Nanobody design review: a SKP1 component POZ domain-containing protein

The target is a SKP1 component POZ domain-containing protein from Acereae, possibly a single domain of it.

Target sequence: MASTSSLTQEKKITLKAADGKLFEVEEAVAMEMGTVKSFFIDNENMTYDWVVPLQNVSAEHMLAIIDFYRMHLEFRQRIPLPPAEEVKAFDAAFLEKKKQRSA

The site is mostly helical, with hydrophobic Met31, Phe40 and Ile41 among charged Glu27, Glu32, Lys37, Asp42 and Arg76. Loops contribute Lys11, Asn43, Glu44 and Tyr48.

The binder is a 122-residue nanobody, numbered sequentially rather than by an antibody scheme.

Starting sequence: QVQLQESGGGLVQAGGSLRLSCAASGNIYRIIAMGWYRQAPGKERELVAGIDDDGNTRYADSVKGRFTISRDNAKNTVYLQMNSLKPEDTAVYYCAVIALTSSDPNRIERYWGQGTQVTVSS

Backbone model:
Amino acid sequence: MASTSSLTQEKKITLKAADGKLFEVEEAVAMEMGTVKSFFIDNENMTYDWVVPLQNVSAEHMLAIIDFYRMHLEFRQRIPLPPAEEVKAFDAAFLEKKKQRSA
Amino acid sequence: QVQLQESGGGLVQAGGSLRLSCAASGNIYRIIAMGWYRQAPGKERELVAGIDDDGNTRYADSVKGRFTISRDNAKNTVYLQMNSLKPEDTAVYYCAVIALTSSDPNRIERYWGQGTQVTVSS
């Protein structure tokens, strides 16, 4: 057992936005993201210190996308599970905000 | 704490078919992804096909149109249907699983099967 470790649950996945900015995200949140899961499938030797490129995501949008998936992780972990209509409304609101930003 | 049971390999003539299976068991909270990798003698191991917990699939270019990955969530089992087999498909095929275990559901772990030989004769 490692006797000197005081922070054993601080592992993060590093995401790289299209403009090169780096963002750290919890492993469980990252596993809600299809692009991250695909990256782990493609790269059998990947460790937590690798950088996952999200080539189609600007830094401007990255925090909102991370928060979107953080909420989906919370939905997955909620007991009892949220009503389907709550999740659907959340997704619709996120999509509407994304349309407004790209204008 | 997660065990993988592979089956379905063997010897087959070129043009033939095989179906590989891999069942995951043990202390599993969530399977993130399952897949198949292969290693031919003298070559590096390569991805063949993968499937994630949303059902999205990935294939190596060399097997697209010939191989189909699928899974049975109730059995934590992944399948690889291999059709139109070629001698170049000869390799040891390894099942791999990316999972969160019940003892540490905040940490991903990757698990490997022991491998099953597929030999395609001409």
């Amino acid at each position: 057992m490692a006797s000197t470790s005081s922070l054993t649950q601080e592992k993060k996945i590093t995401l790289k936005a299209a403009d090169g900015k780096l963002f750290e995200v919890e492993e469980a949140v990252a596993m809600e993201m299809g692009t991250v899961k695909s990256f782990f499938i493609d790269n059998e030797n990947m460790t937590y210190d690798w950088v996952v490129p999200l080539q189609n995501v600007s830094a401007e949008h990255m925090l909102a996308i991370i928060d979107f998936y953080r909420m989906h992780l919370e939905f997955r972990q909620r007991i009892p599970l949220p009503p389907a209509e709550e999740v659907k409304a959340f997704d619709a609101a996120f999509l509407e905000k994304k349309k407004q930003r790209s204008a | 704490q997660v065990q993988l049971q592979e089956s379905g390999g063997g010897l087959v003539q070129a043009g033939g078919s095989l179906r590989l299976s891999c069942a995951a068991s043990g202390n599993i909270y969530r399977i993130i992804a399952m897949g198949w990798y292969r290693q031919a003698p003298g070559k590096e191991r390569e991805l063949v096909a993968g499937i994630d917990d949303d059902g999205n699939t990935r294939y190596a270019d060399s097997v697209k149109g010939r191989f189909t990955i699928s899974r049975d969530n109730a059995k934590n089992t992944v399948y690889l249907q291999m059709n139109s087999l070629k001698p170049e498909d000869t390799a040891v095929y390894y099942c791999a699983v990316i999972a969160l275990t019940s003892s540490d559901p905040n940490r991903i772990e990757r698990y490997w099967g022991q491998g099953t030989q597929v030999t395609v004769s001409s």

All structures and binding outcomes here are predicted, not measured. Each trial mutates the reference, meaning the best design so far, and is compared with it.

Trial 1 combines Ala33→Phe in the binder's CDR1 with Asp53→Trp in CDR2. Ala33 rests on target Ile41, and Asp53 forms a salt bridge with target Lys37. The prediction is a far worse binder. The variant has no reliable docked position. Added bulk or the lost charge could be responsible, and the pair cannot separate them.

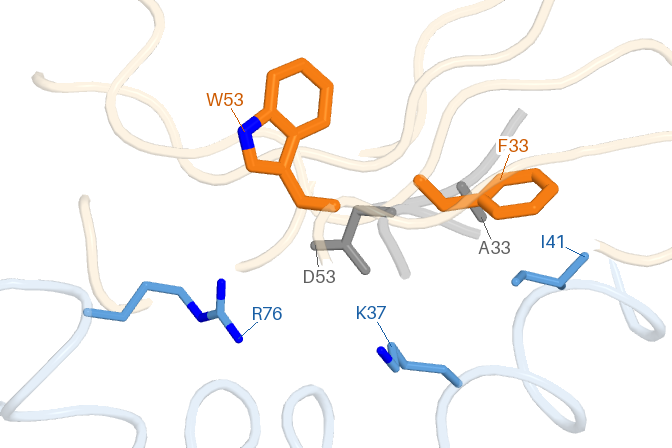
Ala33→Phe and Asp53→Trp near target Lys37, Ile41 and Arg76, with old side chains gray, new ones orange and target residues blue. Throughout, dashed lines are the polar contacts of just the one model drawn; only those that persist from model to model count as bonds in the text.

Trial 2 makes Asp52→Ser and Asp53→Leu, replacing two CDR2 residues that contact target Lys37. Basically, the pair pushes predicted binding sharply downward. No convincing complex forms, plausibly because two negative charges disappear from beside the lysine.

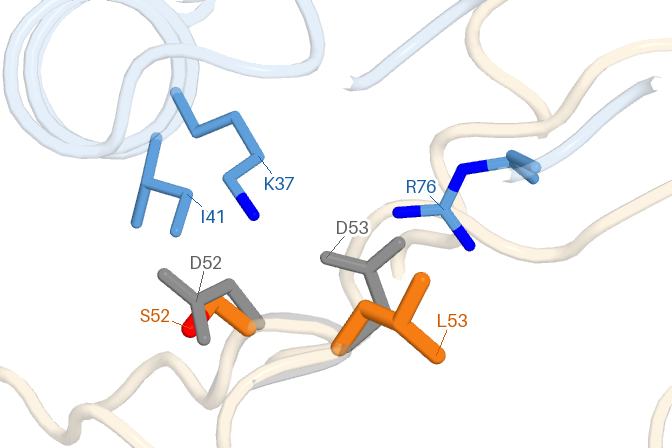
Asp52→Ser and Asp53→Leu, laid onto the reference pose near target Lys37, Ile41 and Arg76.

Trial 3 pairs Asp53→Trp with Arg110→Met in CDR3. Asp53 bridges to target Lys37, while Arg110 lies against target Glu44 and hydrogen-bonds to the backbone of Phe40, Asn43 and Glu44. For modelled binding, the combination is highly detrimental. The nanobody's placement becomes uncertain. Methionine's side chain cannot donate those hydrogen bonds, but the salt bridge is removed too.

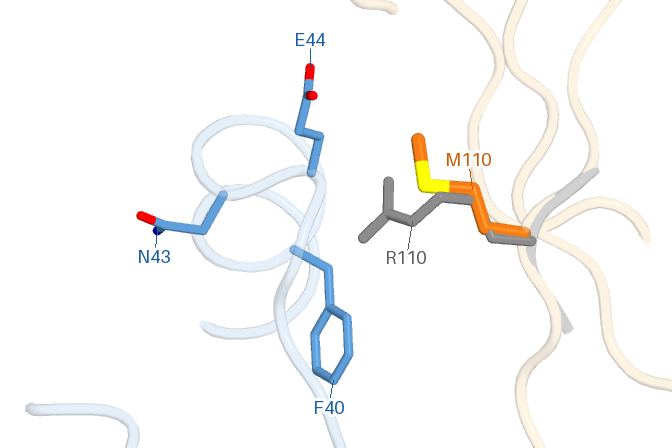
Arg110→Met, laid onto the reference pose near target Phe40, Asn43 and Glu44.

Trial 4 tests Arg58→Asn in CDR2 with Ile98→Pro in CDR3. Arg58 lies across target Ser38, Ile41 and Asp42, forming a salt bridge with the last, and Ile98 contacts target Phe40. We'd expect binding far weaker than the reference's. No dependable pose emerges. Asparagine lacks arginine's reach and charge, and proline may distort the base of CDR3, so either could be at fault.

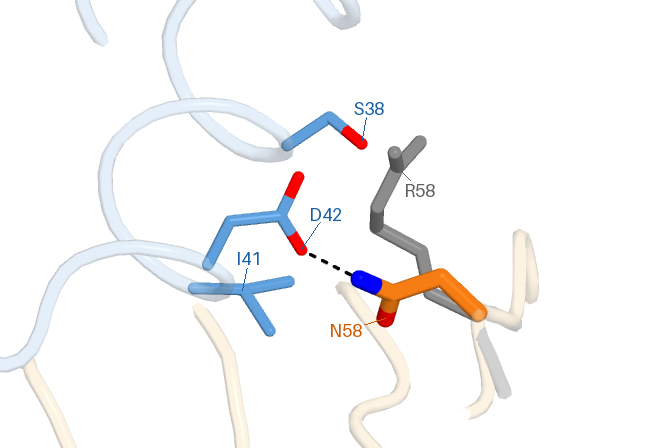
Arg58→Asn near target Ser38, Ile41 and Asp42.

Trial 5 makes Ile108→Val in CDR3, where isoleucine contacts target Met31 and Phe40 and its backbone hydrogen-bonds to target Glu27. With this mutation, the predicted complex is tighter. Valine keeps these contacts and also nestles against Glu27, suggesting that the shorter branched side chain lets the loop seat more closely. This variant becomes the reference.

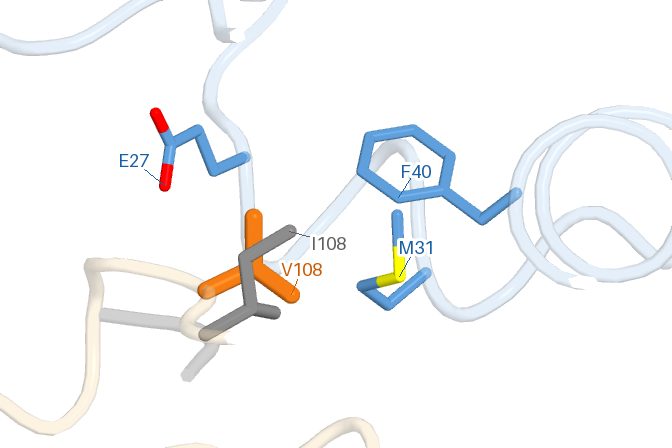
Ile108→Val near target Glu27, Met31 and Phe40.

Trial 6 makes Glu109→Arg at a CDR3 position with no consistent target contact. The prediction is essentially no change in binding. Arginine finds no lasting partner either, which probably explains why reversing the charge matters so little. The reference keeps glutamate.

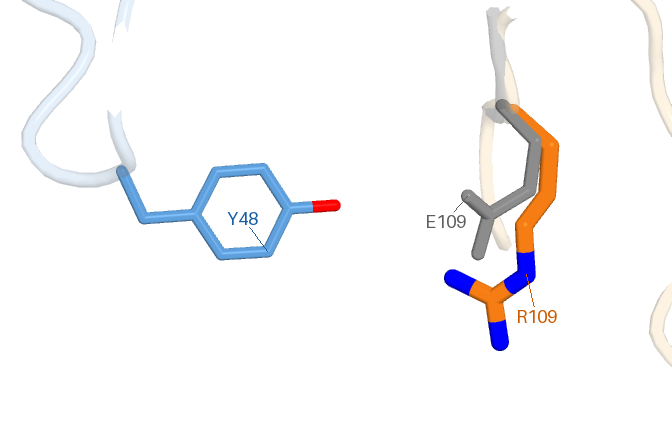
Glu109→Arg with target Tyr48.

Trial 7 makes Ile98→Tyr, replacing the CDR3 side chain that rests on target Phe40. This pushes computed binding steeply downward. The variant cannot be placed with confidence. The position seems to need a compact aliphatic side chain, with too little room for a phenol ring.

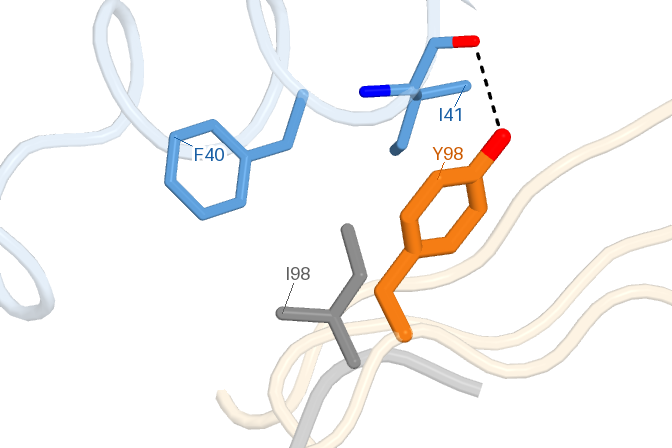
Ile98→Tyr near target Phe40 and Ile41.

Trial 8 combines Asn106→Lys and Val108→Arg in CDR3. Asn106 only grazes target Glu27 and Ala28, while Val108 contacts Glu27, Met31 and Phe40. For predicted binding, the pair is detrimental. Lys106 just brushes Ala28. Arg108 gains a salt bridge with Glu27 and still touches Phe40, but loses Met31 and the backbone hydrogen bond. Binder Arg45, Arg107 and Arg110 also lose contacts with target Glu44, Lys11 and Asn43, respectively. The new bridge apparently cannot offset a poorer fit, though neither mutation is tested alone.

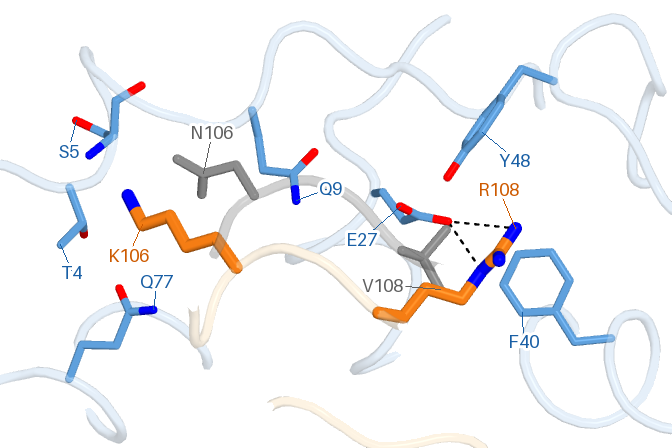
Asn106→Lys and Val108→Arg, with target residues including Glu27, Phe40 and Tyr48.

Trial 9 makes Asp52→Ser alone, where the CDR2 aspartate lies against target Lys37. We'd expect binding weaker than the reference's. Serine leaves the lysine and only skims target Ile41. Even without a salt bridge, Asp52 probably helps by adding contact and negative charge around Lys37.

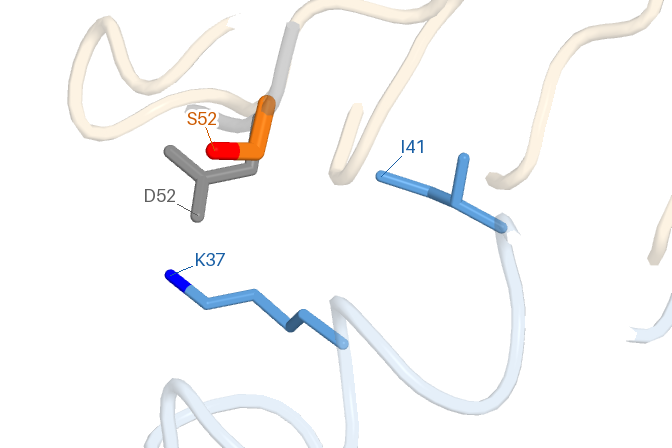
Asp52→Ser near target Lys37 and Ile41.

Trial 10 makes Asp53→Phe alone, at the CDR2 salt bridge to target Lys37. With this mutation, the modelled complex is far weaker. No trustworthy pose remains. One hydrophobic substitution here is enough, which suggests that losing this carboxylate also contributes to the results of trials 1 to 3.

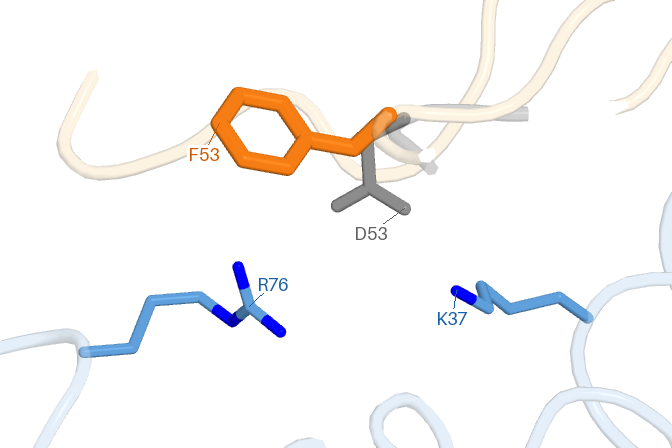
Asp53→Phe near target Lys37 and Arg76.

Trial 11 pairs Leu100→Phe with Arg107→His in CDR3. Leu100 scarcely reaches target Ala28, and Arg107 lies against the like-charged target Lys11. The prediction is a better binder. Phe100 covers target Glu27, Ala28 and Met31. His107 contacts target Lys11, Glu27 and Tyr48 and hydrogen-bonds to Glu27, although binder Arg30 loses its hydrogen bond to the Met31 backbone. Broader packing and reduced repulsion are both plausible causes, and their shares are unknown. Both mutations join Val108 in the reference.

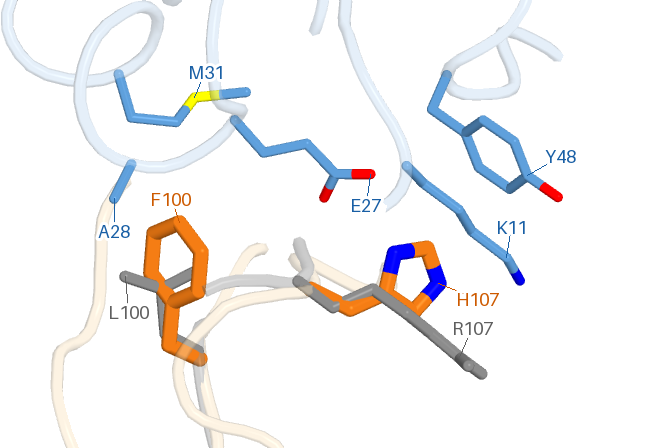
Leu100→Phe and Arg107→His near target Lys11, Glu27, Ala28, Met31 and Tyr48.

Trial 12 combines Asp53→Trp with the reversion Phe100→Leu. Asp53 pairs with target Lys37, and Phe100 covers target Glu27, Ala28 and Met31. Together they push predicted binding far downward. Docking is again uncertain. Since replacing Asp53 could explain this by itself, the trial says little about Phe100.

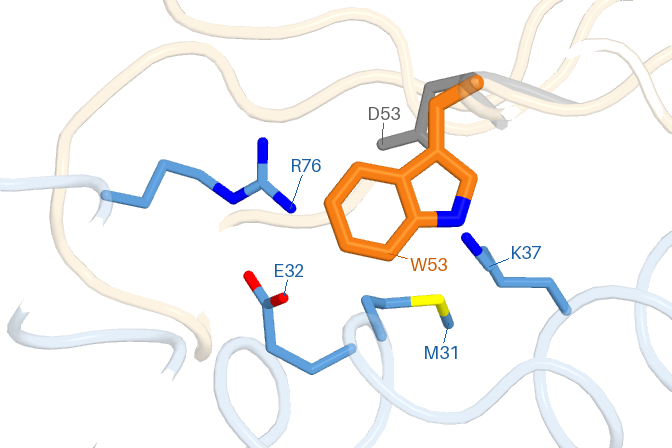
Asp53→Trp, laid onto the reference pose near target Met31, Glu32, Lys37 and Arg76.

Trial 13 makes Ile32→Leu in CDR1, where isoleucine sits against target Met31 and Lys37. For computed binding, the mutation is strongly detrimental. Leucine touches the same two residues, but the nanobody shifts and its Phe100 loses target Glu27. The contacts hardly explain so large a drop; isoleucine's branching near the backbone may help set the binder's orientation.

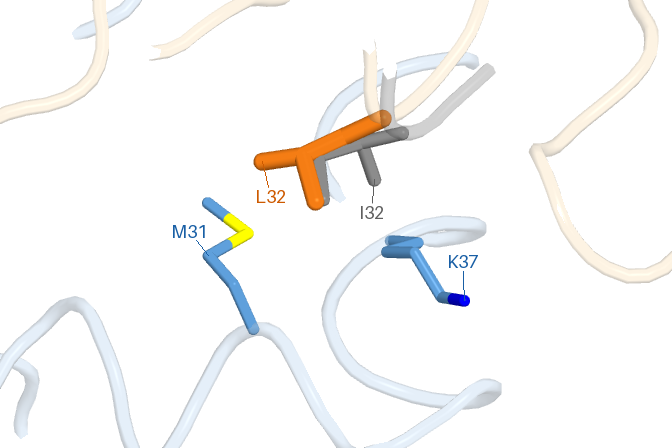
Ile32→Leu near target Met31 and Lys37.

Trial 14 applies Glu109→Arg to the current reference, whose glutamate still has no regular target partner. We'd expect binding on par with the reference's. Arginine again stays out of the interface, so the position appears indifferent to charge in both backgrounds. The mutation is not kept.

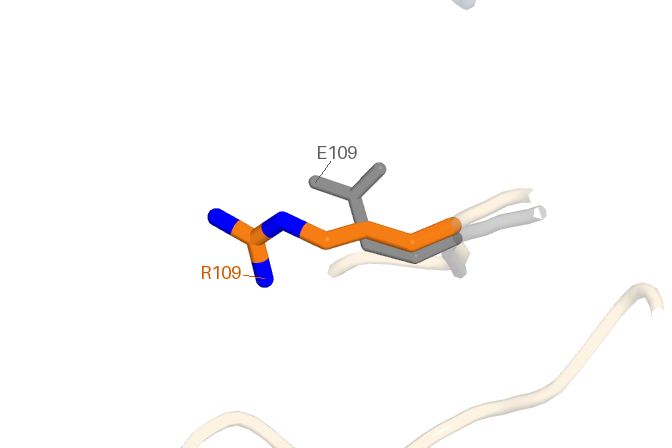
Glu109→Arg, with no target residue close enough to draw.

Trial 15 makes Gly50→His in CDR2, where glycine only lightly touches target Ile41. With this mutation, the predicted complex is weaker. His50 and binder Ile98 now press on Ile41, and binder Arg30 regains its hydrogen bond to the Met31 backbone. However, binder Arg58 loses its packing on target Ser38 and Ile41. The ring probably takes space that Arg58 uses to better effect.

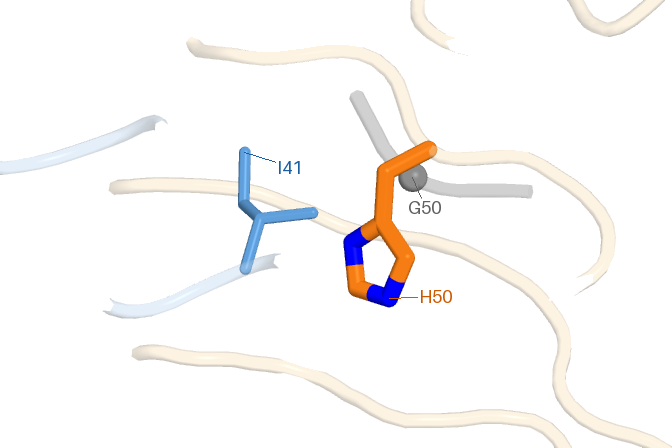
Gly50→His beside target Ile41.

Trial 16 combines Asp52→Trp and Asp54→Lys in CDR2. Asp52 contacts target Lys37, and Asp54 forms a salt bridge with it. The prediction is a far worse binder. No credible docking results. A bulky ring and a positive charge likely both suit the lysine's surroundings poorly, but their effects are not separated.

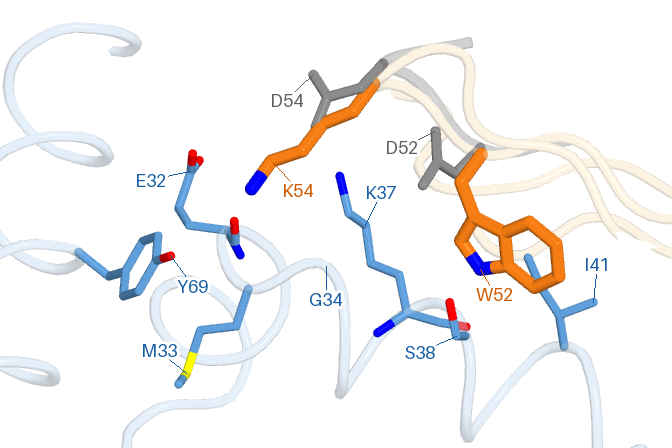
Asp52→Trp and Asp54→Lys, laid onto the reference pose near target residues including Lys37, Ser38 and Ile41.

The best design is that of trial 11, carrying Leu100→Phe, Arg107→His and Ile108→Val. It is predicted to bind far better than the starting design, with moderate confidence in the interface.

Final sequence: QVQLQESGGGLVQAGGSLRLSCAASGNIYRIIAMGWYRQAPGKERELVAGIDDDGNTRYADSVKGRFTISRDNAKNTVYLQMNSLKPEDTAVYYCAVIAFTSSDPNHVERYWGQGTQVTVSS

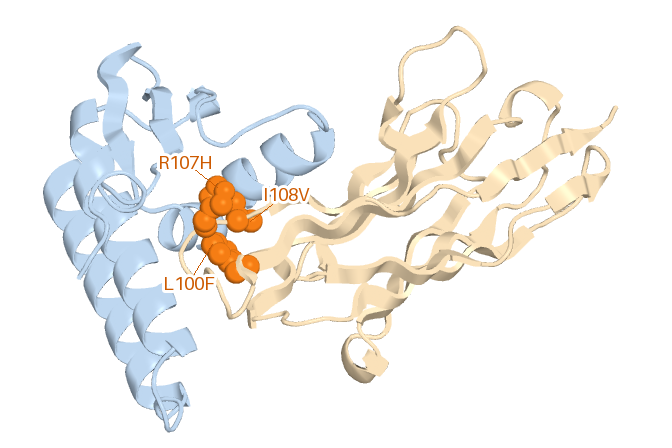
The final complex, with the target pale blue, the binder pale orange and side chains that differ from the start as orange spheres.

The predictions favor an acidic CDR2 cluster around target Lys37. Binder Asp53 has the clearest support, Asp52 also helps, and Asp54 adds a second salt bridge. Against target Met31 and Phe40 they favor branched aliphatic side chains of particular shape: binder Ile32, Ile98 and Val108. Near target Glu27 they favor aromatic Phe100 together with His107, which hydrogen-bonds and is largely uncharged.

Around target Ile41, small residues at binder positions 33 and 50 look safest. Binder Arg58 and Arg110 seem worth keeping for target Asp42 and the backbone from Phe40 to Glu44, though neither is mutated alone. Framework Tyr37, Leu47 and Trp112 support the Ile41 and Glu44 side, untested, while position 109 accepts either charge.

The predictions argue against hydrophobic or positive replacements facing Lys37, rings at binder positions 50 and 98, leucine at 32, and the Lys106 and Arg108 pair. A new contact is unlikely to help if it unseats existing ones.